# Mutating a minibinder against a bacterial response regulator

The target was a response regulator from unclassified Betaproteobacteria, possibly a single domain of it.

Target sequence: MQDERSPLHAASEGAARRAVKGKLRVLIADDDRDMVATLAAILNDEGHTVREVYRGTEVLRLIEQFDPDVALVDIGMPGMSGYDVAREVRETHDKRPMLIAITGWKKPSDRILARLVGFDHHLPKPFEARDLLNLLDPVAASGASSGTR

Starting binder: MKITKKNDKKRYKIYLIEEKIAAIILRIALKKRKKNGKSPRTRRLVEGYLMFFLYMKQIVKEMER

Predicted structure:
């Protein structure tokens, strides 16, 4: 129960706050390379750090290696679907990273299923860059206490 | 649903071409952004073509199901 304001204790906070105010570590999981490159450019322009993965089977490994704040997961990846990815991630990672499902259609069941498997948000295609950035702004700010209640 | 009608097959080919064009335009915009650095103009270009690209992908996907 020792809690001193020491540099060593701050290191634990630093790890959780490697996302400097307004800056996040974002994992993009999508098999479409043009999509990945485009989203990475938009997020890098906002000051975020991005890692890319093109196969669902690699997502959990990259989460453990990269320690992202947010993972954008395309549901429509071939092989291991994004739903399977989210289920597997949440078996070992309860709250972190935030999981955002990128879906290719607007069926009511897509939103319901995404929440059941552990996605925190749903971003149906087509979307604007602003829609994505608006999802991320609260996450980047909440680490510093939004205080707007 | 598969593409079974003659008019649907023609529209599918058109949309497939447009999807490829959207991807090419995105790649060009990304190259300009990398070459010229971050600017409001290059950012708007990338963001604007993202929406078009996603829209074309969705249309093509729906016609292929």
């Amino acid at each position: 129960m020792q809690d001193e304001r020491s540099p060593l204790h701050a290191a634990s906070e630093g790890a959780a706050r490697r996302a400097v105010k307004g800056k996040l570590r974002v994992l993009i999981a999508d098999d479409d390379r043009d999509m990945v490159a485009t989203l990475a450019a938009i997020l890098n322009d906002e000051g975020h750090t991005v890692r890319e993965v093109y196969r669902g089977t690699e997502v959990l490994r990259l989460i453990e290696q990269f320690d992202p704040d947010v993972a954008l997961v395309d549901i429509g990846m071939p092989g291991m679907s994004g739903y399977d990815v989210a289920r597997e991630v949440r078996e070992t990672h309860d709250k972190r990273p935030m999981l955002i499902a990128i879906t290719g259609w607007k069926k009511p069941s897509d939103r319901i299923l995404a929440r059941l498997v552990g996605f925190d948000h749903h971003l149906p295609k087509p979307f604007e860059a602003r829609d994505l950035l608006n999802l991320l702004d609260p996450v980047a700010a909440s680490g510093a206490s939004s205080g707007t209640r | 649903m598969k593409i079974t009608k003659k008019n649907d097959k023609k529209r599918y080919k058109i949309y497939l071409i447009e999807e490829k064009i959207a991807a090419i335009i995105l790649r060009i915009a990304l190259k300009k952004r990398k070459k010229n650095g971050k600017s409001p103009r290059t950012r708007r270009l990338v963001e604007g073509y993202l929406m078009f690209f996603l829209y074309m992908k969705q249309i093509v996907k729906e016609m292929e199901r």

All structures were computed, and each outcome is a prediction about binding rather than a measurement.

## 1. L50→F

Swapped into the starting binder, L50→F greatly boosted predicted binding. On the binder's second helix, leucine had touched target T38, L39 and A129. Phenylalanine kept T38 and L39, gave up A129 and reached M35, I42 and F127, probably filling this hydrophobic patch more completely. The variant became the running best.

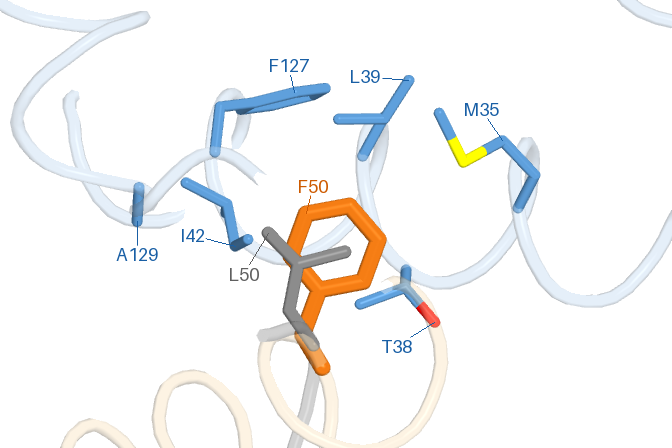
L50→F (old side chain gray, new orange) among target M35, T38, L39, I42, F127 and A129 (blue). Dashes in these pictures mark polar contacts in a single prediction; the text follows the consensus of the predictions, so the two can differ.

## 2. K38→S + V46→A + F50→R + L54→F

Checked in silico, this variant looked like a major downgrade. No reliable pose emerged, and it was dropped. Putting a charged arginine into the hydrophobic site of binder F50 was a plausible cause, though the four mutations could not be separated.

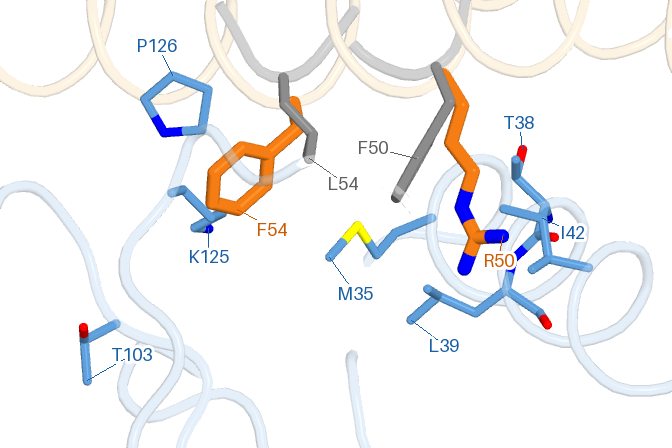
F50→R and L54→F near target M35, L39, I42 and P126.

## 3. E47→A

After E47→A, the binder was predicted to hold the target far more loosely than the running best did. The glutamate, on the second helix, had rested against target I42 and A129. Alanine may have been too short to cover them, but the model gave no dependable pose to check.

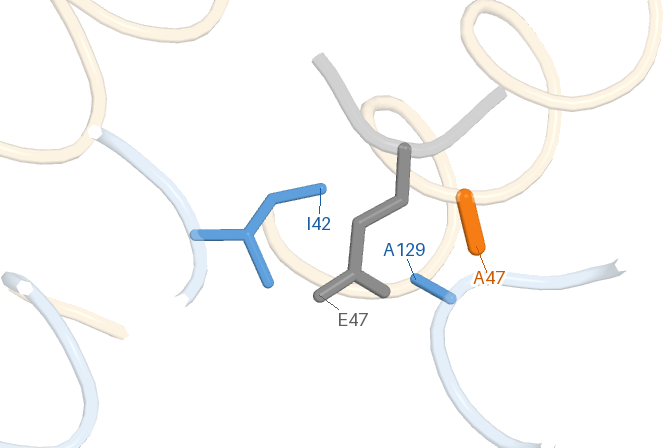
E47→A beside target I42 and A129.

## 4. E47→H

Introducing E47→H left predicted binding essentially unchanged. Histidine lost target I42, kept A129 and hydrogen-bonded to E46, while binder R27 lost its salt bridge to target D34. Gains and losses may have cancelled, and a negative charge seemed unnecessary here. E47 stayed.

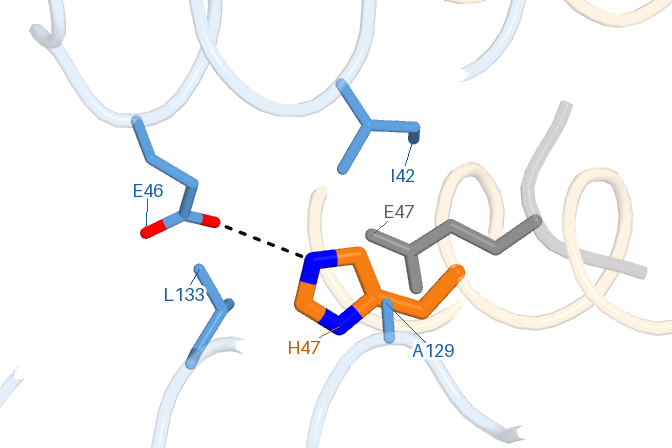
E47→H with target I42, E46, A129 and L133.

## 5. K38→G + M51→I + L54→F + Q58→N

In silico, this combination looked like a severe downgrade. Binder M51 and L54 had together covered the target's K125–E128 loop. A branched isoleucine and a bulkier ring might have fitted it poorly, but with no trustworthy pose and four mutations, the cause remained open. None was kept.

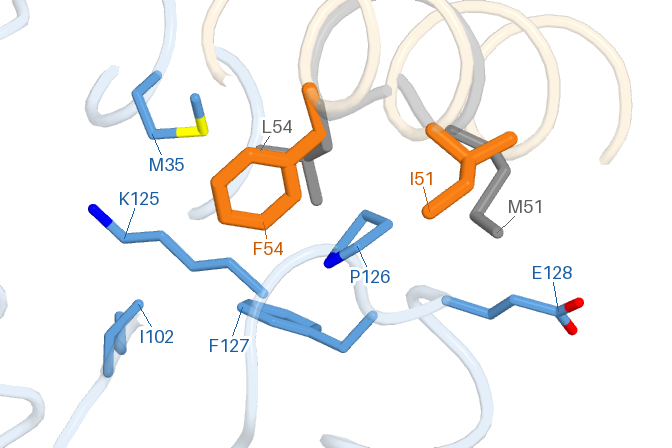
M51→I and L54→F by target M35, K125, P126, F127 and E128.

## 6. E47→F

After E47→F, the modelled grip was looser than that of the running best. The ring touched target A129 and L133, but the binder shifted, and its R27 parted from target D34. Taken together, the substitutions suggested that position 47 suited a polar side chain of some length, so glutamate remained.

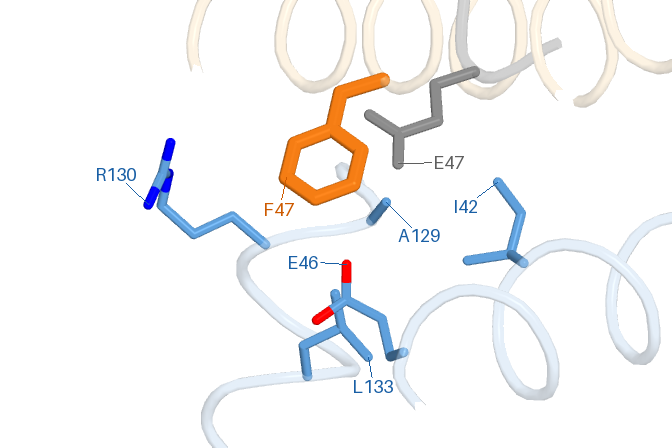
E47→F near target I42, A129 and L133.

## 7. R43→N

Placed in the running best, R43→N sharply impaired predicted binding. This second-helix arginine had formed a salt bridge with target E46, whereas the short, neutral asparagine made no lasting contact. The binder moved, losing its L26 contact with target T38 and its R27 bridge to target D34. R43 appeared to anchor the pose and was retained.

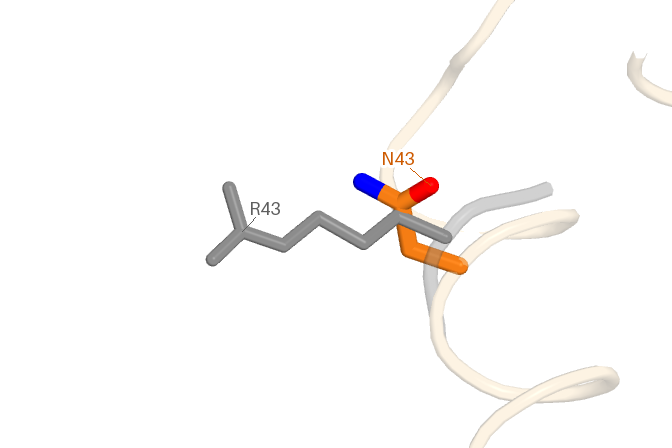
R43→N, with no target residue near enough to be drawn.

## 8. R27→Y

On computation, R27→Y looked like a steep downgrade, with no credible pose. From the first helix, arginine had lain against target D34 and paired with its charge. Tyrosine could not supply that salt bridge, which likely explained the loss. R27 stayed.

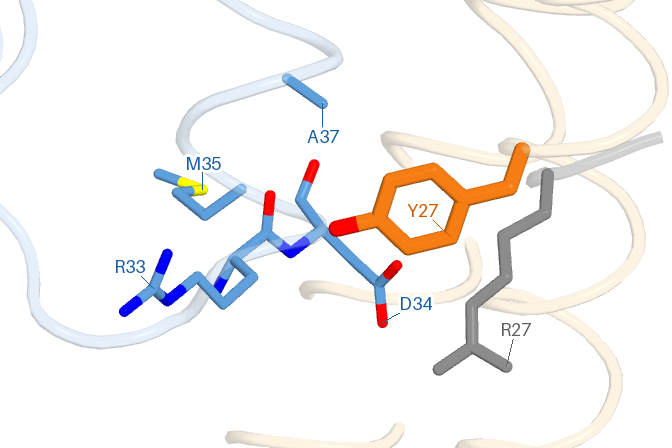
R27→Y near target R33, D34, M35 and A37.

## 9. L30→S + R43→Y + F50→I + K57→N

With these mutations, the binder was expected to hold on much more weakly than the running best. They removed the partners of target E46 and D32 and shrank two hydrophobic side chains facing target T38. The pose was unresolved, so no single mutation could be blamed, and all were discarded.

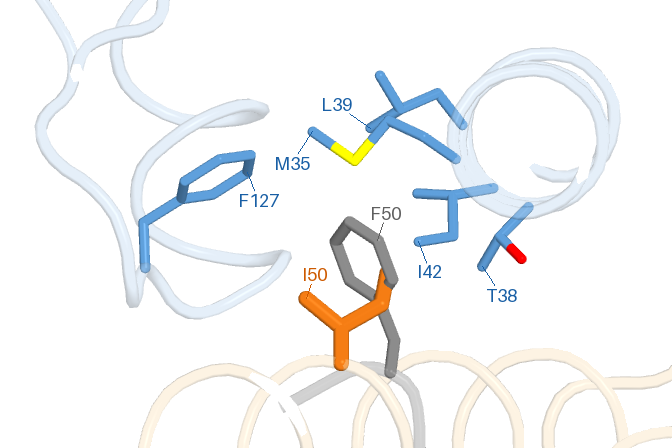
F50→I among target M35, T38, L39, I42 and F127.

## 10. A23→R

Swapped into the running best, A23→R boosted predicted binding. Alanine, on the first helix, had only grazed target D34. Arginine formed salt bridges with both D32 and D34, its long, positive side chain apparently well matched to this acidic pair. The mutation joined F50 in the running best.

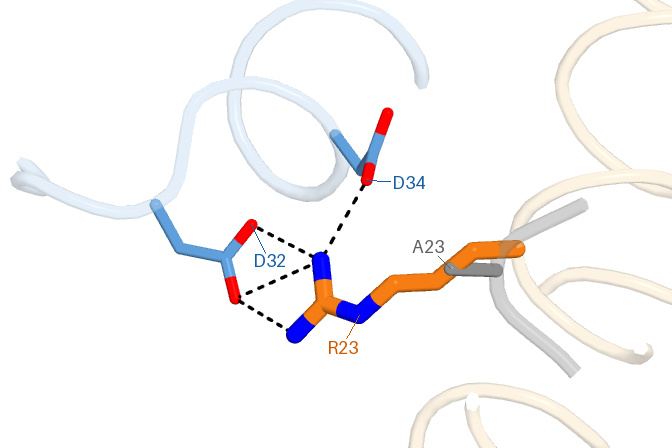
A23→R with target D32 and D34.

## 11. R23→L

Checked in silico, R23→L looked like a large downgrade. Leucine touched target D34 but made neither salt bridge, and binder R33 lost its contacts with target A41. This suggested that charge, more than bulk, had made R23 useful, and the arginine was kept.

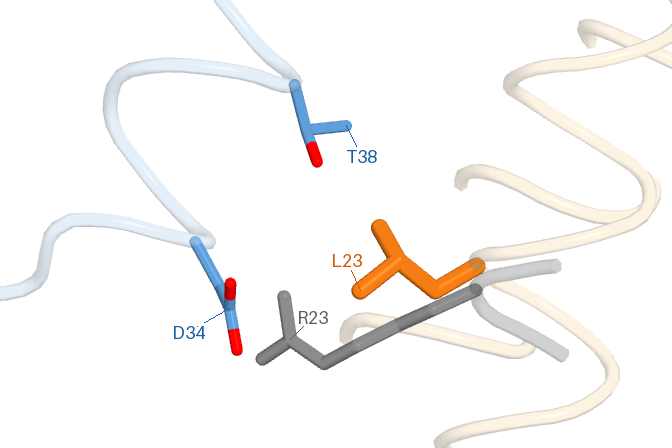
R23→L near target D34 and T38.

## 12. L26→P + L30→M + F53→L + L54→F

After these mutations, the predicted hold was far weaker than that of the running best, and no convincing pose was found. Proline could have distorted the first helix where binder L26 met target T38. L54→F had now appeared in three heavily penalized variants, but never alone, so its role was unproven. The set was dropped.

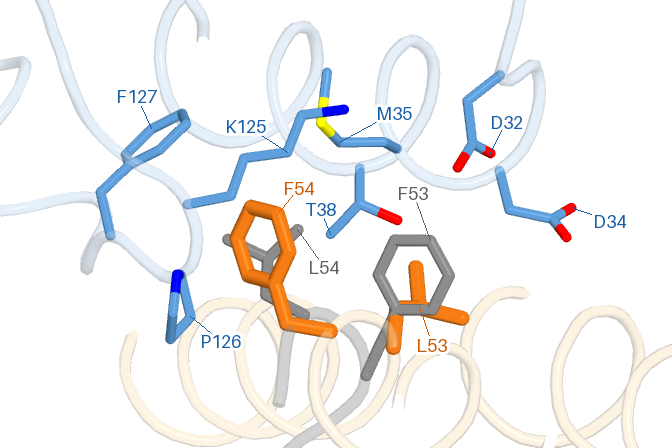
F53→L and L54→F near target D34, M35, K125, P126 and F127.

## 13. R33→H + K38→A + Q58→E + I59→M

Added to the running best, this set strengthened predicted binding, and all four mutations were carried forward.

Binder H33, on the first helix, hydrogen-bonded to target D45, replacing arginine's salt bridge there and its contacts with A41. In the binder's loop, A38 only brushed target D45, while binder R43 gained a salt bridge to it.

On the second helix, Q58 had touched target G104 and P126. E58 instead lay against G104, W105 and K125, bonding to the W105 backbone and pairing with the K125 charge. Binder M59 reached target W105, where isoleucine had made no stable contact. Better coverage of that exposed ring may have helped, but no mutation could be credited individually.

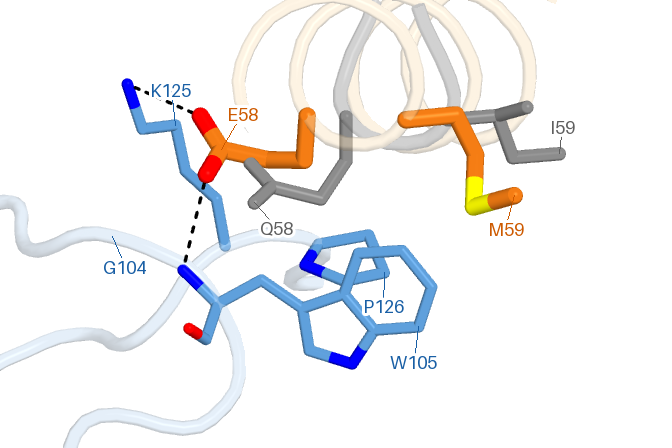
Q58→E and I59→M with target G104, W105, K125 and P126.

## 14. F53→W

In silico, F53→W looked like a wash. On the second helix, tryptophan preserved phenylalanine's contacts with target D34 and M35 and added D32. The site seemed to accept a larger ring without rewarding it, so F53 stayed.

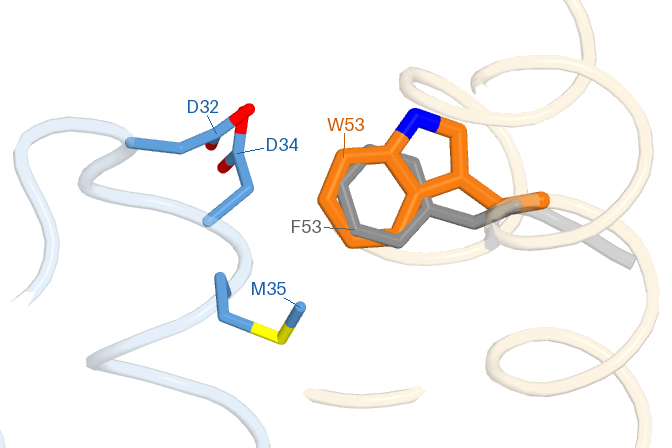
F53→W beside target D32, D34 and M35.

## 15. E58→N

After E58→N, the binder was predicted to hold on about as tightly as the running best. Asparagine lost the salt bridge to target K125 and the hydrogen bond to W105, merely skimming G104, K125 and P126. E58 was retained, but its bonds seemed dispensable and were unlikely to explain variant 13's gain alone.

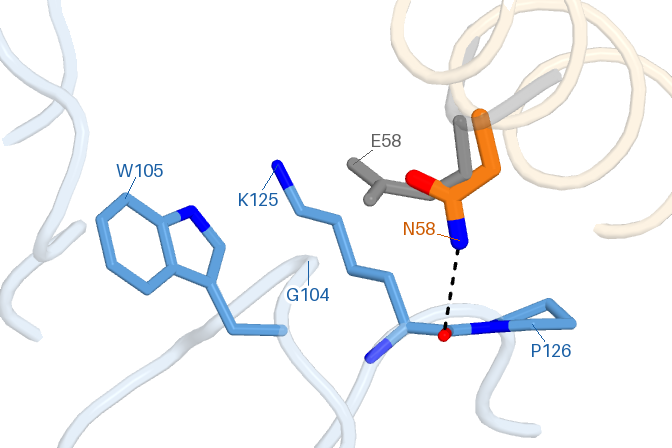
E58→N near target G104, W105, K125 and P126.

## 16. R23→V + F53→I + Y55→A + K57→R

Swapped into the running best, this set badly impaired predicted binding and was discarded. Binder V23 lost the salt bridges to target D32 and D34, I53 lost steady contact with the target, and A55 kept target P126 but not W105. Binder R57 bridged both aspartates, where lysine had bridged only D32, yet apparently could not compensate. The individual costs were not isolated.

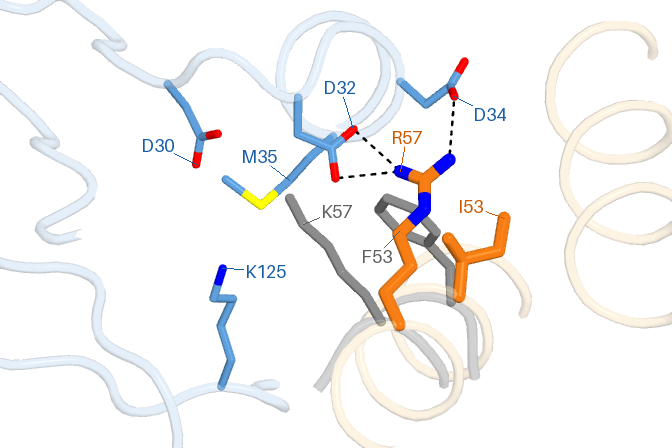
F53→I and K57→R near target D30, D32, D34, M35 and K125.

## What the predictions favored

The best design was variant 13, carrying A23→R + R33→H + K38→A + L50→F + Q58→E + I59→M. It had a confidently modelled interface and far better predicted binding than the start.

Final binder: MKITKKNDKKRYKIYLIEEKIARIILRIALKKHKKNGASPRTRRLVEGYFMFFLYMKEMVKEMER

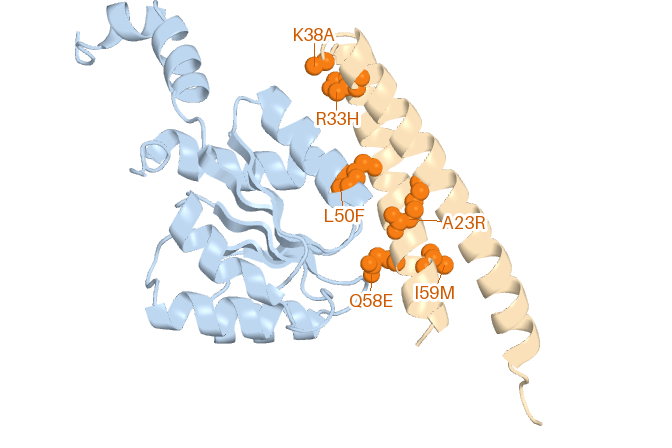
The final complex, with the target pale blue, the binder pale orange and side chains that differ from the start as orange spheres.

The predictions favored a hydrophobic center flanked by positive charges. At the center, phenylalanine at binder position 50 sat against target M35, T38, L39 and F127. Arginines at binder positions 23 and 27 met the target's D32/D34 pair, and another at 43 met D45 and E46.

Around these, binder L26 and L30 covered target T38, M51 and L54 covered the target's P126 loop, and Y55 and M59 touched target W105, although none was tested alone. Binder position 47 did best with glutamate or histidine, 53 accepted either phenylalanine or tryptophan, and 58 accepted glutamate or asparagine.

The models argued against neutral replacements for the arginines at 23, 27 and 43, and against alanine or phenylalanine at 47. They also gave tentative grounds to avoid a charge at 50, proline at 26 and phenylalanine at 54, each seen only alongside other mutations.